Side-chain replacements in a minibinder against a GGDEF domain-containing protein

The target was a GGDEF domain-containing protein from Aliarcobacter butzleri.

Target sequence: MTNIPNRRDFEERFKNHVLLKRRKEAEISVIFLDVDNFKRINDELGHQKGDLVLKRVANILSSGIRETDLLARWGGEEFIIALIDSSLENSKIVCENLRKAIEEDIELMEICSFNVTASFGLTMVKQLETKESVLIRVDEAMYKSKNNGRNTITVL

Starting binder sequence: SPEAEQARFLSRLAPTLERYFASRYAAEGLTGPEDRADVAANVAYYVDVFALIGDRPIERQRERERRDQ

All structures and effects on binding described here were computed, and none was measured.

1. With p.Asp38Glu, predicted binding was essentially unchanged, and the starting design remained the incumbent. Asp38, in the binder's second helix, had made no lasting contact with the target. The longer glutamate formed a salt bridge with target Arg23, while binder Arg56 paired with target Glu78. These charge pairs may have done little more than repay the cost of shedding water.

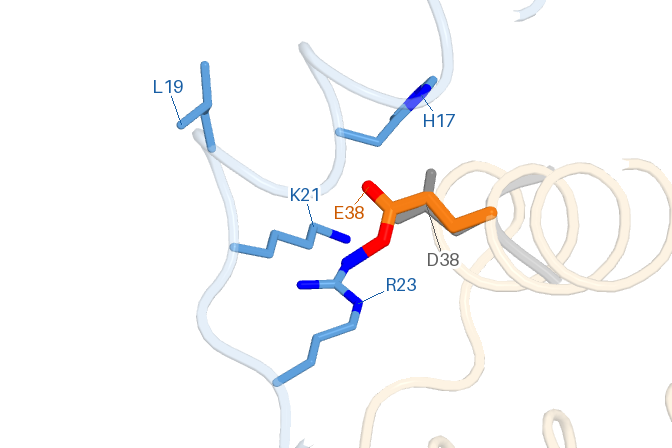
The site of p.Asp38Glu, with the old side chain in gray, the new one in orange, and target His17, Lys21 and Arg23 in blue. Here and below, any dashes link polar atoms that lie close in one sampled model; the text goes by what most predictions agree on, which may be fewer bonds.

2. The variant p.Leu30Ser ranked lower than the incumbent and was dropped. Neither leucine nor serine at this binder loop position engaged the target consistently, and binder Asn42 gained packing against target Arg23. The contacts did not explain the decline.

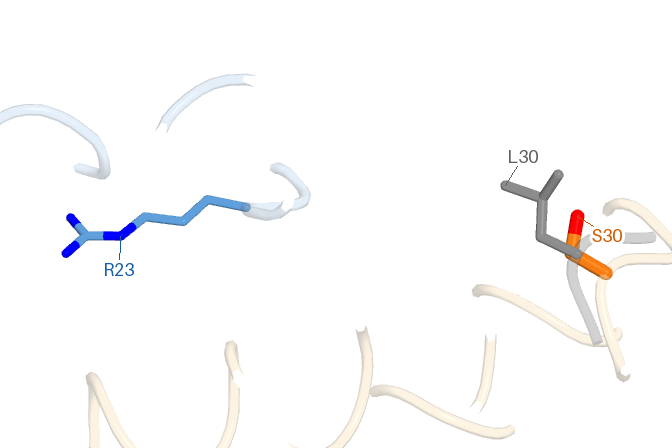
The replacement p.Leu30Ser, shown with target Arg23.

3. Predicted binding was far weaker with p.Thr16Phe, which was discarded. Thr16, in the binder's first helix, had rested against target Leu70, whereas the variant could not be placed reliably on the target. A site that accommodated a small branched side chain probably lacked room for an aromatic ring.

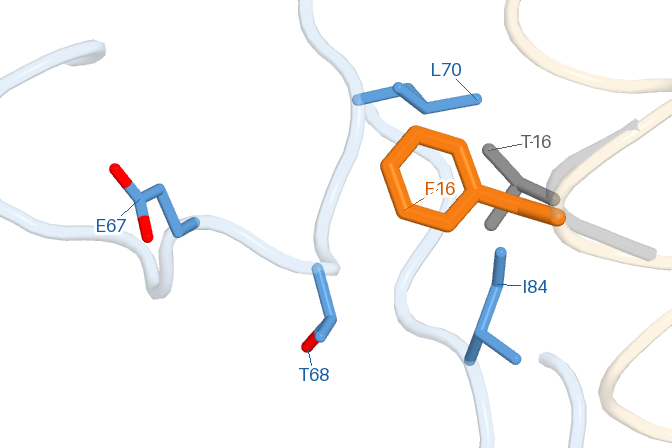
The replacement p.Thr16Phe beside target Thr68, Leu70 and Ile84.

4. The replacement p.Phe50Asn ranked far worse, leaving the incumbent in place. From the binder's second helix, Phe50 had covered Val30, Ile80 and Ala82 on the target's strands. With asparagine, no dependable model of the complex emerged. A short polar amide would be expected to cover this hydrophobic patch poorly and to find few hydrogen-bond partners there.

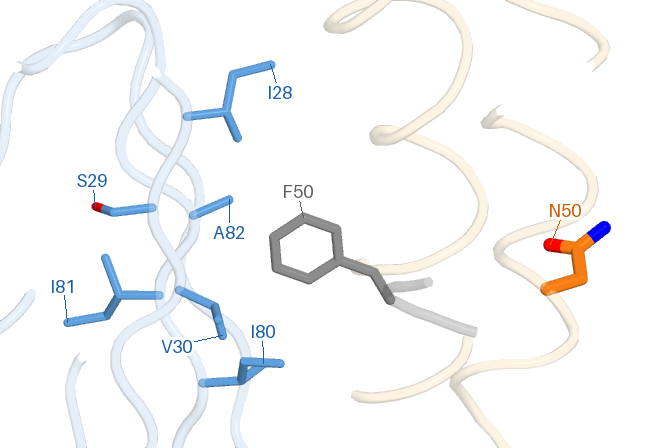
The p.Phe50Asn variant laid onto the earlier design's pose, with target Val30, Ile80 and Ala82.

5. The pair p.Thr16Ser + p.Phe50Gly greatly underperformed the incumbent in silico and was not retained. Binder Thr16 had touched target Leu70, and binder Phe50 had lain on target Val30, Ile80 and Ala82; the variant's placement was uncertain. Glycine removed the ring entirely and may also have loosened the helix. That reading agreed with variant 4, although the effect of the serine could not be separated.

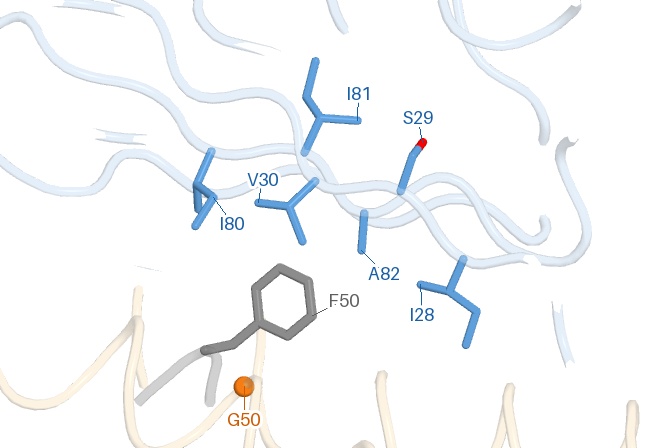
The site of p.Phe50Gly, with target Ile28, Val30, Ile80 and Ala82.

6. With p.Glu5Trp, predicted binding was reduced, so glutamate stayed. Near the start of the binder's first helix, Glu5 had hydrogen-bonded to the backbone of target Arg73. Tryptophan instead leaned against target Ala72 and Arg73, and a backbone hydrogen bond appeared between binder Gly54 and target Trp74. The new contacts apparently did not compensate for losing the carboxylate, a good acceptor for a backbone amide.

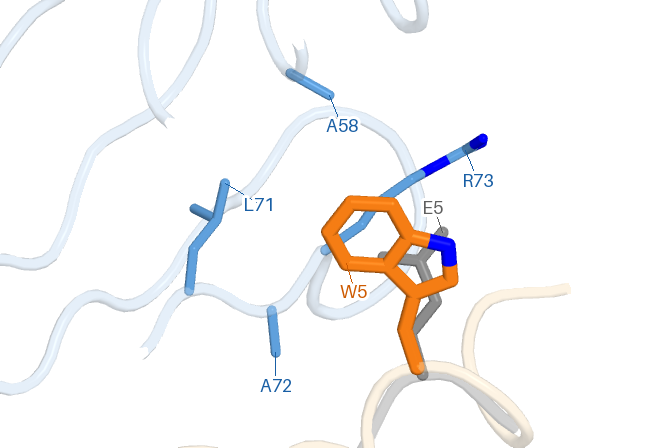
The replacement p.Glu5Trp near target Leu71, Ala72 and Arg73.

7. The variant p.Tyr20Leu ranked far lower and was set aside. Tyr20, in the binder's first helix, had spanned target Ala26, Ile28, Ile84 and Asp85 and hydrogen-bonded to the backbone of target Glu27. Leucine reached only Asp85. Binder Phe21 also lost target Ile28, and together with binder Tyr25 it met target Lys24, while binder Arg24 paired with target Asp85. The site seemed to need tyrosine's broad ring, its hydroxyl, or both.

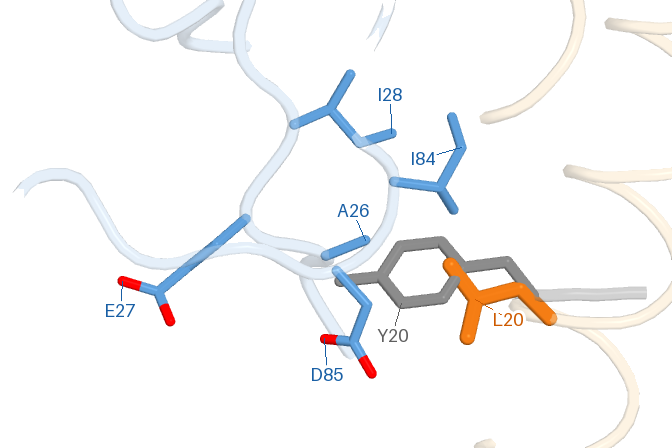
The replacement p.Tyr20Leu among target Ala26, Glu27, Ile28, Ile84 and Asp85.

8. Predicted binding was much weaker for p.Leu13Asn + p.Ile53Ala, and neither replacement was kept. Binder Leu13, in the first helix, had only grazed target Leu70, Ala82 and Ile84, while binder Ile53, in the second, had nestled against target Ile80, Leu135 and Val138. The variant gave no trustworthy bound arrangement. Loss of hydrophobic bulk was a likely cause, but it could not be assigned to either position alone.

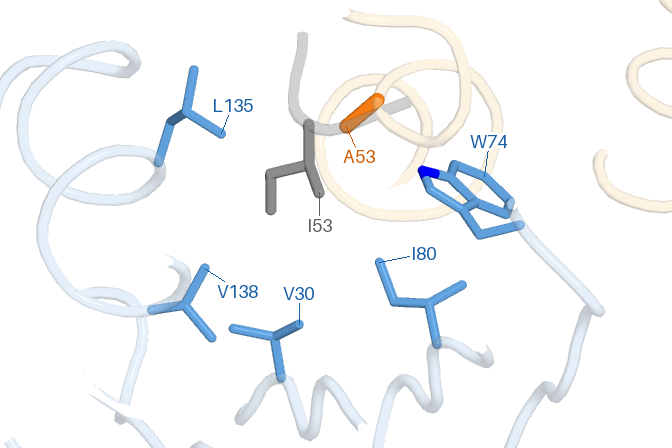
The replacement p.Ile53Ala laid onto the earlier design's pose, with target Ile80, Leu135 and Val138.

9. The combination p.Arg12Trp + p.Arg66Val ranked far worse and was rejected. Arg12, in the binder's first helix, had lain against target Leu70, whereas Arg66, late in the binder's second helix, had no regular partner on the target. The modelled complex was too uncertain to show new contacts. A rigid indole may have crowded the interface, or the branched valine may have weakened its helix; the variant did not distinguish these possibilities.

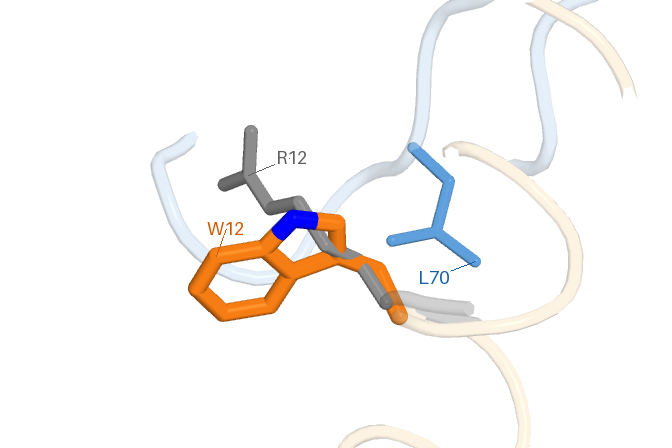
The replacement p.Arg12Trp next to target Leu70.

10. The pair p.Gln6His + p.Ile53Leu outperformed the incumbent in silico and took its place. In the binder's first helix, His6 kept glutamine's packing against target Trp74 but not its hydrogen bond to that residue's backbone. Binder Leu53 retained target Ile80, Leu135 and Val138 and also reached Val30 and Val134. Elsewhere, binder Arg56 gained a salt bridge to target Asp139, and binder Arg24 stopped packing against target Lys24. Leucine's different branching or histidine's flat ring could have improved the fit, but neither replacement was isolated here.

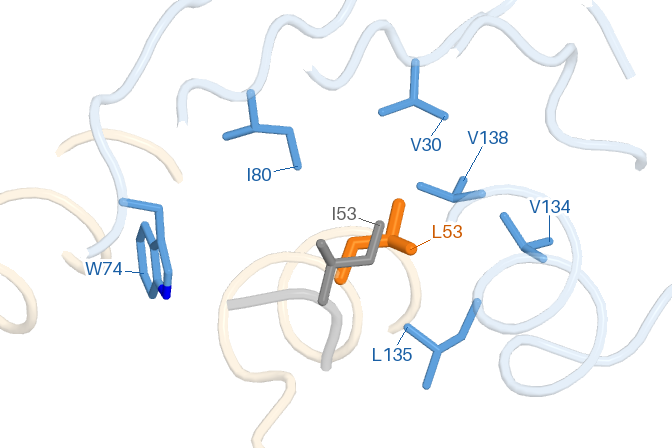
The replacement p.Ile53Leu among target Val30, Ile80, Val134, Leu135 and Val138.

11. On the new incumbent, p.Asp38Glu left predicted binding about the same and was not adopted. In this background, binder Asp38 already formed a salt bridge with target Arg23, and it both touched and hydrogen-bonded to target His17. Glutamate kept only the salt bridge, while binder Tyr45 gained packing against target Glu129. As in variant 1, the length of this acidic side chain seemed to matter little.

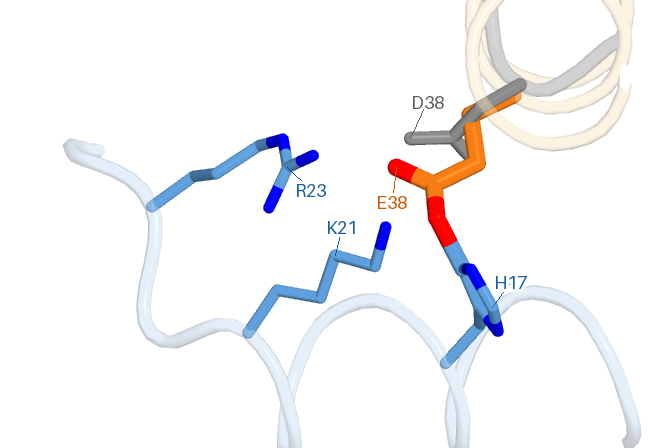
The replacement p.Asp38Glu with target His17, Lys21 and Arg23.

12. Predicted binding was improved by p.Arg24Leu, which was carried forward. Arg24, late in the binder's first helix, had hydrogen-bonded to the backbone of target Lys24 and Glu25. Leucine instead settled against target Lys24 and Ala26. Binder Glu28 also gained packing against target Arg22 and hydrogen bonds to the backbone of target Arg23 and Lys24. Removing a positive charge beside this basic stretch, while supplying a compact nonpolar surface, plausibly accounted for the gain.

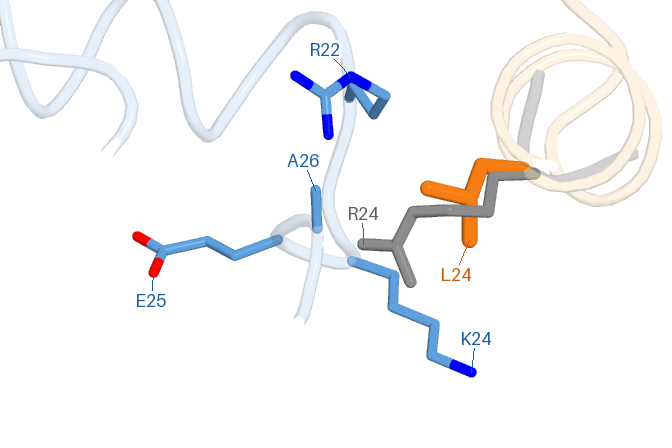
The replacement p.Arg24Leu beside target Arg22, Lys24, Glu25 and Ala26.

13. The variant p.Tyr45Trp underperformed in silico, and the incumbent stood. Tyr45, in the binder's second helix, had hydrogen-bonded to the backbone of target loop residues Lys126 and Glu129. Tryptophan exchanged those bonds for packing against target Arg23, Val125 and Lys131. Binder Tyr46 lost its hydrogen bond to the backbone of target Val125, and binder Glu28 and Leu30 lost their packing against target Arg22 and Lys21, respectively. A well-placed hydroxyl appeared to be worth more here than a larger ring.

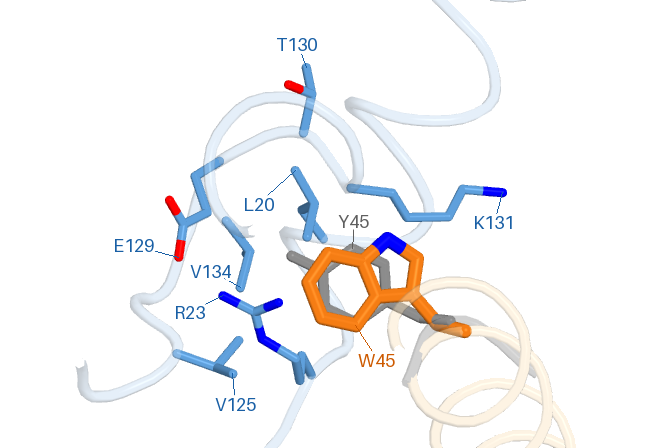
The replacement p.Tyr45Trp with target Arg23, Val125, Glu129 and Lys131.

14. With p.Pro57Arg, the design ranked higher and became the incumbent. Pro57, in the binder's second helix, had touched target Trp74. Arginine preserved that contact and added salt bridges to target Glu78 and Asp139. Binder Pro2 now met target Trp74 and Gly75, and binder His6 hydrogen-bonded to the same tryptophan. In exchange, binder Leu24 parted from target Lys24, binder Leu53 from target Val30, and binder Arg60 from target Glu78. The positive charge probably suited this acidic patch, and removing a proline may also have steadied the helix.

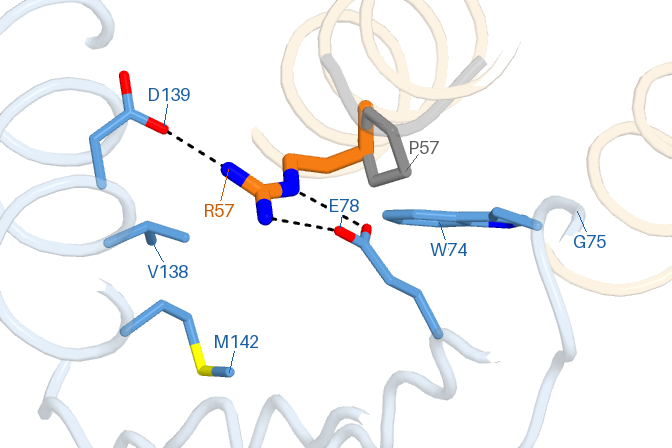
The replacement p.Pro57Arg near target Trp74, Glu78 and Asp139.

15. The reversion p.Leu53Ile ranked about level with the incumbent, so leucine remained. Binder Leu53 had contacted target Phe32, Trp74, Leu135 and Val138, of which isoleucine kept only Leu135. Binder Tyr45 gained packing against target Lys131, while binder Pro2 left target Gly75 and binder Glu5 and His6 lost their hydrogen bonds to target Arg73 and Trp74. The sparser contacts did not account for the even outcome. Either isomer served in this background, which cautioned against crediting leucine alone for variant 10.

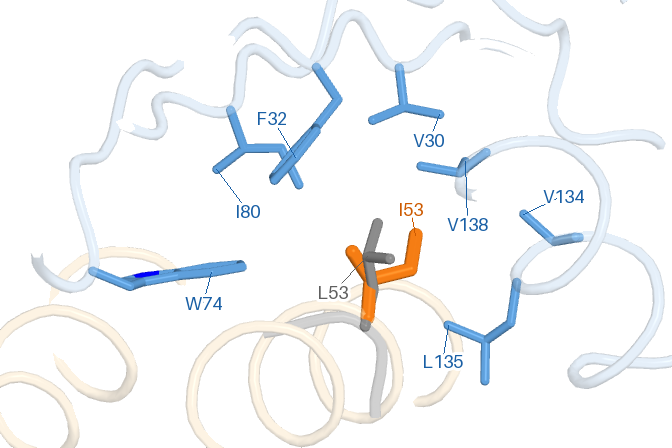
The replacement p.Leu53Ile among target Phe32, Trp74, Leu135 and Val138.

16. For p.Leu13Tyr + p.Glu28Gln, predicted binding was greatly reduced, and the incumbent was retained. Both positions lay in the binder's first helix. Leu13 had touched target Leu70, and tyrosine extended to target Ala82 and Ile84 as well. Binder Glu28 had by now only brushed target Arg23 and Lys24, whereas glutamine lay against Arg23 and hydrogen-bonded to its backbone. Binder Leu24 regained target Lys24, but binder Pro2, Glu5 and His6 lost the same interactions as in variant 15, so those losses alone were an unlikely explanation. Crowding by tyrosine or loss of a negative charge near the basic stretch might have been responsible, though the contacts did not settle the matter.

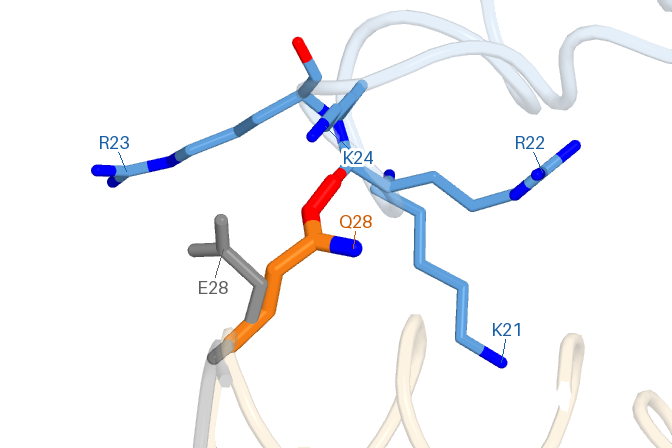
The replacement p.Glu28Gln beside target Lys21, Arg22, Arg23 and Lys24.

The best design overall was variant 14, which carried p.Gln6His + p.Arg24Leu + p.Ile53Leu + p.Pro57Arg. It ranked far better than the starting design, and its interface was predicted with confidence.

Final binder sequence: SPEAEHARFLSRLAPTLERYFASLYAAEGLTGPEDRADVAANVAYYVDVFALLGDRRIERQRERERRDQ

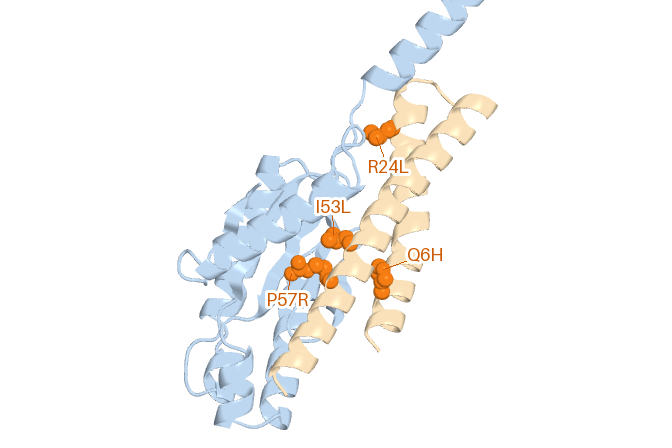
The whole final complex, with the target in pale blue, the binder in pale orange, and the side chains that differ from the start as orange spheres.

The predictions favored a binder that covered the target's hydrophobic strands and the adjoining helix with closely fitted nonpolar side chains. These included phenylalanine at binder position 50, over target Val30 and Ala82, and either leucine or isoleucine at position 53, against target Leu135. Binder Phe9, Tyr46 and Val49 also lay in this interface but were never varied. Around it, the predictions favored side chains able to hydrogen-bond to the target's backbone: tyrosine at binder positions 20 and 45, and glutamate at position 5. They also preferred leucine to arginine at binder position 24, beside the target's basic stretch, and arginine to proline at position 57, facing target Glu78 and Asp139. Either acidic residue served at binder position 38.

The predictions disfavored a small polar residue at binder position 50, leucine at 20, serine at 30, a bulky ring at 16, and tryptophan at 5 or 45. Tryptophan at 12, asparagine or tyrosine at 13, glutamine at 28 and alanine at 53 were also suspect, though each was tested only alongside another replacement. Overall, the predictions favored matching shape, charge and backbone hydrogen bonds over simply adding bulk.